Side-chain edits in a nanobody designed against an Actinophytocola anti-anti-sigma factor

The target was an anti-anti-sigma factor from Actinophytocola: MSRNTRRAVVRRESAHQHFSVLQIHERDDLEKIHPIGEIDLYTAPMLRDAIADTERRQVPNVLVDMSEVPFLALVGVQVLREANERSTDEHRRLALVAPTHPVRRVLTLTEVTDELEIYVTLPNAMSALTRV

The starting binder was a nanobody, numbered sequentially along its chain: QVQLQESGGGLVQAGGSLRLSCTVSGRIFRNGFLGWFRQAAGKGREFVAAMRWSNGSTYHTDSVKGRFTISKDSAKNTMYLQMNSLKPEDTAVYYCAHGKNWYSIRNPGGPDNWGQGTQVTVSS

All structures and binding effects described here were computed, and none was measured in an experiment.

The double edit R52→Y/G110→L, in the binder's CDR2 and CDR3 loops, was predicted to weaken the interaction with the target. It exchanged a positive charge for an aromatic ring and a flexible glycine for a bulky aliphatic residue. Neither the starting design nor the mutant could be placed reliably on the target, so contacts offered no explanation. The starting design remained the parent, the best design so far and the basis for the next mutant.

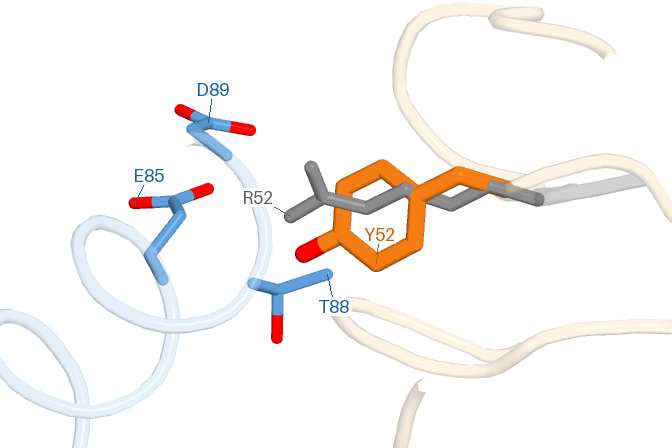
Binder edit R52→Y near target E85, T88 and D89, with the old side chain in gray, the new one in orange and target residues in blue. In every panel, a dashed line is a polar contact in that particular model; the description keeps to bonds found in a majority of the models.

For predicted binding, K100→R in CDR3 was detrimental. The edit kept the positive charge but spread it over a broader, planar group, which suggested that charge alone did not satisfy this position. With no dependable pose for either design, the structural cause remained open, and the lysine was kept.

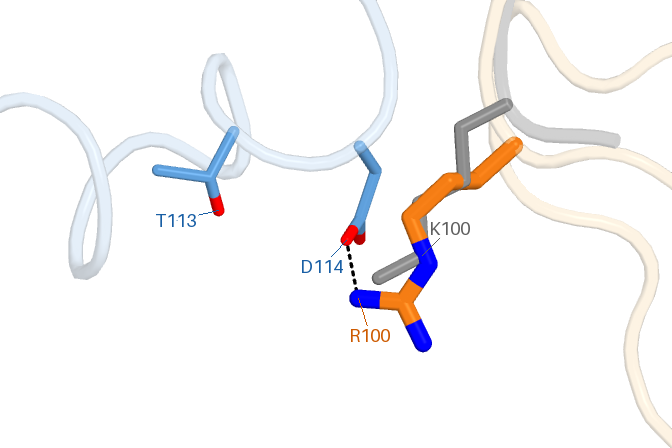
Binder edit K100→R near target T113 and D114, with the old binder laid onto the new pose.

Versus the parent, S54→K/W102→Y/I105→V/G109→D was predicted to bind better. A well-defined complex emerged, in which K54 in CDR2 formed a salt bridge with target E85, on a helix, and D109 in CDR3 formed one with target R131, near the C terminus. The new CDR3 residues Y102 and V105 made no persistent contact. Complementary charges may have helped to settle the binder, although no edit was isolated. This mutant became the parent.

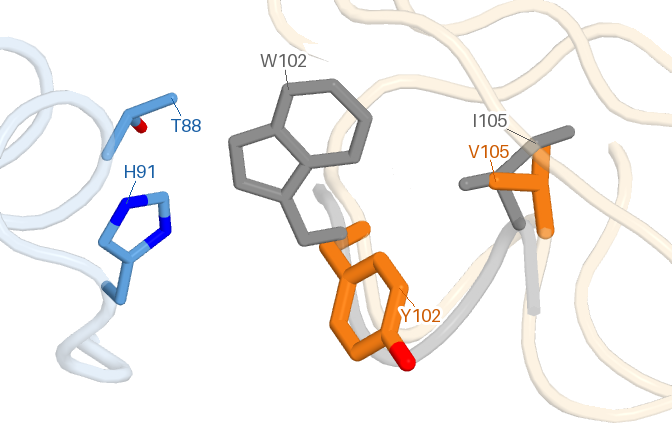
Binder edits W102→Y/I105→V with target T88 and H91.

The N55→L/N107→S mutant looked like a far worse binder than the parent in the predictions, and was discarded. In the parent, N107 in CDR3 hydrogen-bonded to the backbone of target V132, whereas N55 in CDR2 had no lasting contact. The mutant had no reliable pose. Serine may have been too short to reach that backbone, but a cost from the hydrophobic leucine could not be excluded.

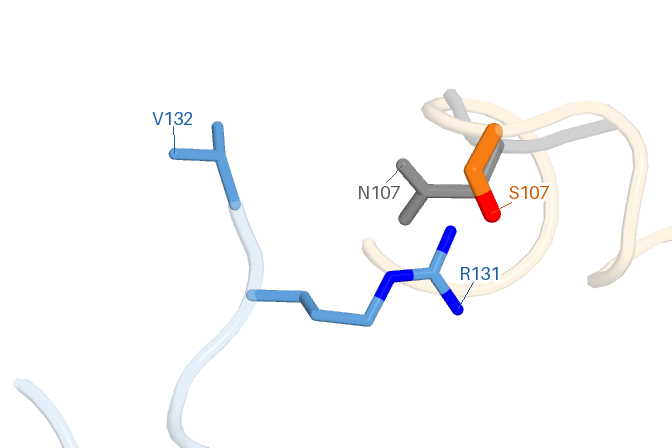
Binder edit N107→S near target R131 and V132, with the mutant laid onto the parent's pose.

Upon F29→R/F33→S/Y103→Q/N107→M, the complex was predicted to form much less readily. In the parent, CDR1 residues F29 and F33 lay against target D114 and T88, respectively, and Y103 in CDR3 rested on target R93 and V132. The edits replaced these rings with polar side chains and removed the hydrogen-bonding amide of binder N107, leaving no defined pose. Lost aromatic packing was a plausible cause, though the effects could not be separated. The parent was retained.

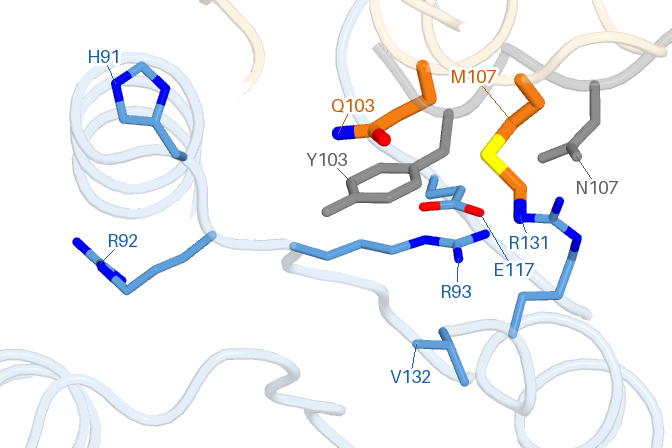
Binder edits Y103→Q/N107→M with target H91, R92, R93, E117, R131 and V132.

The single edit Y103→W greatly strengthened the predicted interaction. Tryptophan kept the tyrosine's contacts with target R93 and V132 and extended them to R92. Nearby, binder Y102 came to rest against target H91, while binder Y59 lost its hydrogen bond to that histidine. The larger indole probably covered more of this patch, where long arginine side chains offer good surfaces for an aromatic ring. The edit was carried forward.

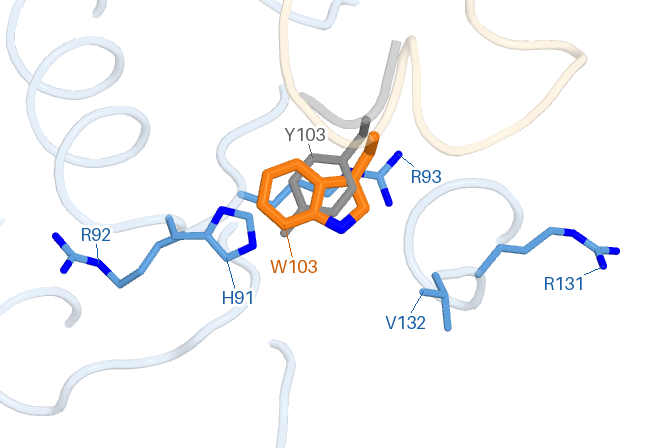
Binder edit Y103→W with target H91, R92, R93, R131 and V132.

For modelled binding, F33→Y/W103→Y was strongly detrimental. Binder Y33 met target T88 as the phenylalanine had. Binder Y103 lay against target H91, R92 and R93 and hydrogen-bonded to the H91 backbone, but lacked the tryptophan's contact with V132. A salt bridge from binder R27 to target E111 and a hydrogen bond from binder Y59 to target H91 appeared without compensating. Reversal of the preceding gain was the likeliest cause, so the effect of F33→Y remained unclear. Neither edit was kept.

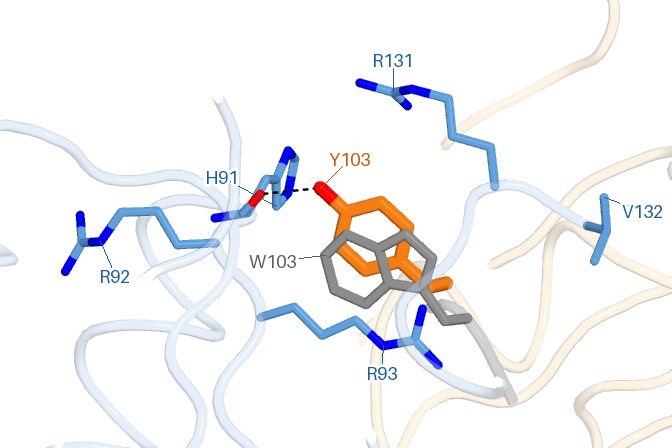
Binder edit W103→Y with target H91, R92, R93, R131 and V132.

Compared with the parent, N31→G/Y102→G was expected to bind far worse. N31 in CDR1 had only grazed target N84, E85 and T88, while binder Y102 had leaned on target H91. Without these side chains the binder found no consistent position. Lost packing and greater loop flexibility could both have contributed, and the parent stood.

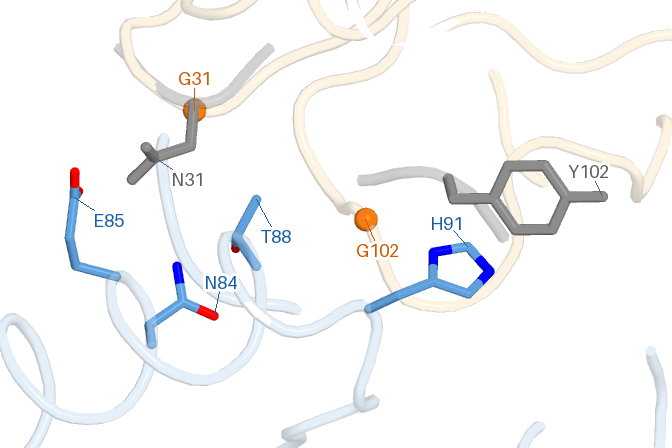
Binder edits N31→G/Y102→G near target N84, E85, T88 and H91, with the mutant laid onto the parent's pose.

The N101→V mutant appeared, as modelled, to be a much poorer binder than the parent. N101 in CDR3 had hydrogen-bonded to target E117, and the mutant could not be placed with confidence. Valine is similar in size, but its side chain cannot donate a hydrogen bond to a carboxylate, and its branching may also have disturbed the loop. The asparagine was retained.

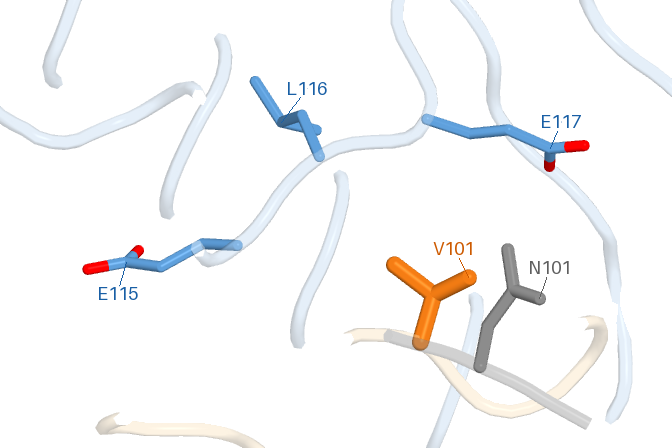
Binder edit N101→V with target E115, L116 and E117.

With F29→G/R52→Y, the complex was predicted to form more readily. Binder position 29 gave up its contact with target D114. At binder position 52, arginine had lain on target T88 and formed a salt bridge with D89; tyrosine lay against both and hydrogen-bonded to D89. Binder K54 gained a salt bridge to target D89, and binder R30 and N31 settled against target R81 and T88, respectively. The ring may have fitted the helix better once K54 was present to pair with the acid, which would be consistent with the earlier poor result of R52→Y alongside G110→L and without K54. Neither edit was isolated, and both passed into the new parent.

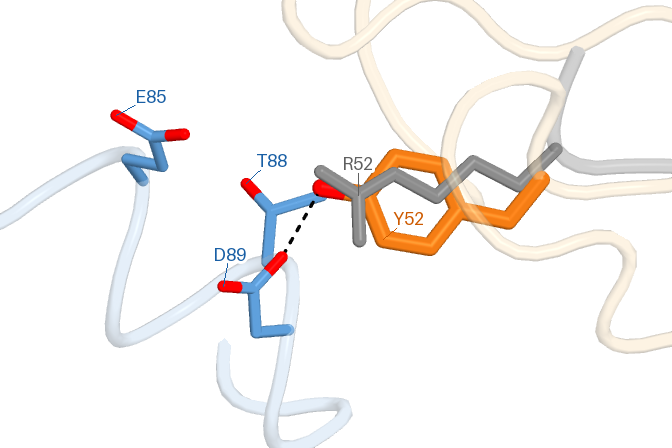
Binder edit R52→Y with target E85, T88 and D89.

The CDR2 edit S57→K left the predicted interaction essentially unchanged. Neither serine nor lysine engaged the target steadily, so the added charge apparently had no partner. Binder R30 lost its contact with target R81 at no evident cost. The edit was not adopted.

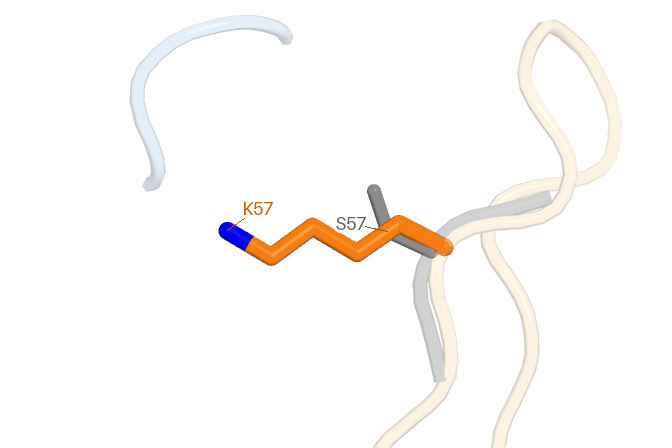
Binder edit S57→K, with no target residue close enough to be drawn.

For computed binding, Y52→R/K54→G was highly detrimental. The edits removed the tyrosine that lay on target T88 and D89 and the lysine that bridged target E85 and D89, and no clear pose remained. Because earlier parents had formed a defined complex with binder R52, loss of the lysine was the more likely reason, although it was not tested alone. The parent was unchanged.

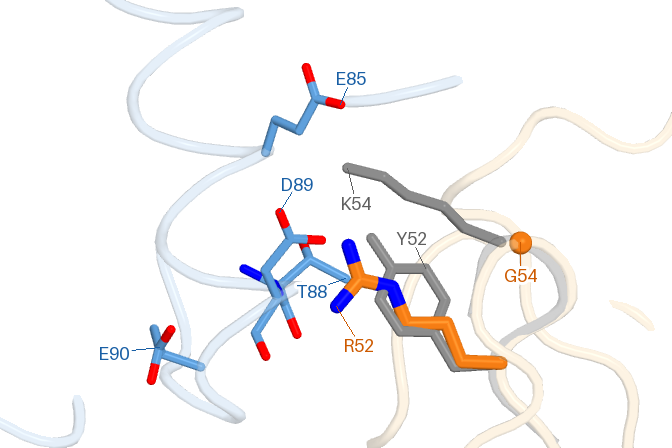
Binder edits Y52→R/K54→G near target E85, T88, D89 and E90, with the mutant laid onto the parent's pose.

Versus the parent, D109→Q was predicted to bind about equally well. The neutral glutamine lost the salt bridge to target R131 and made no steady contact in its place, and binder R30 again left target R81. The bridge therefore seemed to contribute little, as is common when water competes for surface charges. The parent kept D109.

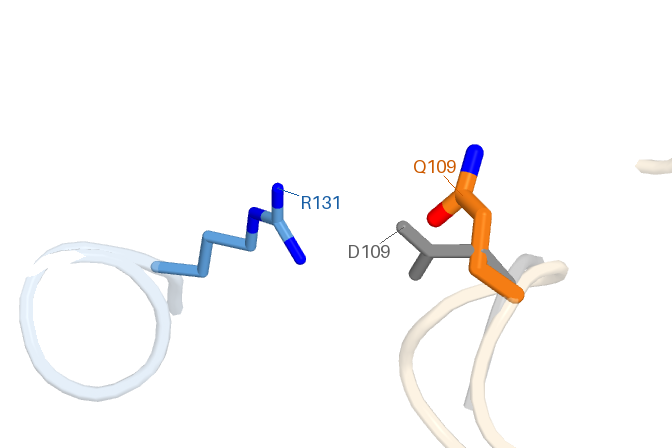
Binder edit D109→Q with target R131.

The F33→Y/Y52→E mutant looked far weaker than the parent in predicted binding, and was set aside. Both original rings had contacted target T88, with binder Y52 also bonding to target D89, whereas the mutant had no settled pose. Glutamate would bring a negative charge close to target E85 and D89, making repulsion a reasonable explanation. The added hydroxyl at binder position 33 may also have contributed.

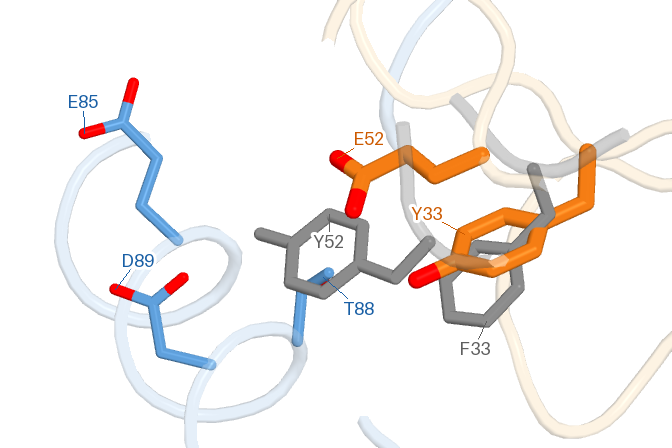
Binder edits F33→Y/Y52→E with target E85, T88 and D89.

Upon D109→Q/G110→L, the modelled complex formed much less readily. The salt bridge to target R131 disappeared, as did the contact of binder R30 with target R81 and the hydrogen bond from binder Y59 to target H91, which the parent had regained. Since D109→Q alone had been neutral, the result implicated G110→L, at least in this combination. Neither glycine nor leucine touched the target consistently, so the glycine may instead have permitted a CDR3 shape that leucine could not. Neither edit was retained.

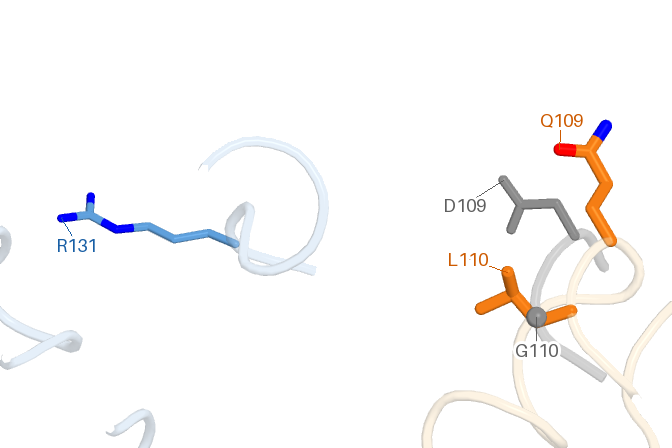
Binder edits D109→Q/G110→L with target R131.

On its own, Y102→G greatly weakened the predicted interaction. It removed the ring that had rested on target H91, and the binder no longer took up a reliable position. This edit could thus have accounted for the earlier N31→G/Y102→G result, whether through lost packing, a looser CDR3 or both. The tyrosine was kept.

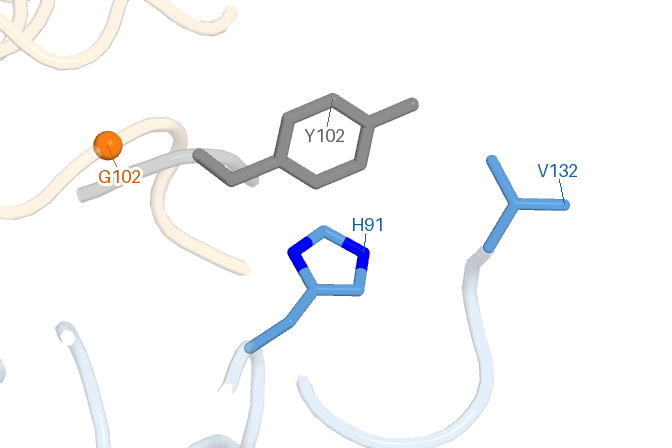
Binder edit Y102→G near target H91 and V132, with the mutant laid onto the parent's pose.

The best design overall carried F29→G/R52→Y/S54→K/W102→Y/Y103→W/I105→V/G109→D, had a confidently modelled interface and was predicted to bind far better than the starting nanobody. Its sequence was: QVQLQESGGGLVQAGGSLRLSCTVSGRIGRNGFLGWFRQAAGKGREFVAAMYWKNGSTYHTDSVKGRFTISKDSAKNTMYLQMNSLKPEDTAVYYCAHGKNYWSVRNPDGPDNWGQGTQVTVSS

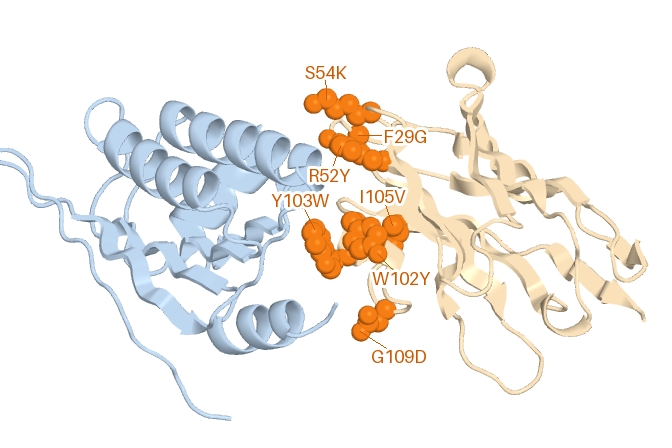
The whole final complex, with the target in pale blue, the binder in pale orange and side chains that differ from the start as orange spheres.

Taken together, the predictions favored a binder that met the target's acidic helix with CDR1 and CDR2, and the adjoining loops and strand with CDR3. Single edits gave the clearest support in CDR3: tryptophan at 103 against target R92, R93 and V132, tyrosine at 102 against target H91, and a hydrogen-bonding asparagine at 101 for target E117. Lysine was preferred to arginine at binder position 100 in the starting design, and in the final complex it bonded to the backbone of target T113 and L116. Combined edits pointed less directly to aromatic rings at binder positions 33 and 52 over target T88, and to a positive side chain at 54 for target E85 and D89.

The predictions tolerated lysine at binder position 57 and glutamine at 109, and did not require a ring at 29. They disfavored shrinking the binder's rings at 102 and 103 or placing valine at 101. On the evidence of combined edits, they also argued against an acid at 52, loss of the lysine at 54, replacement of the asparagine at 107 and a bulky residue in place of the glycine at 110.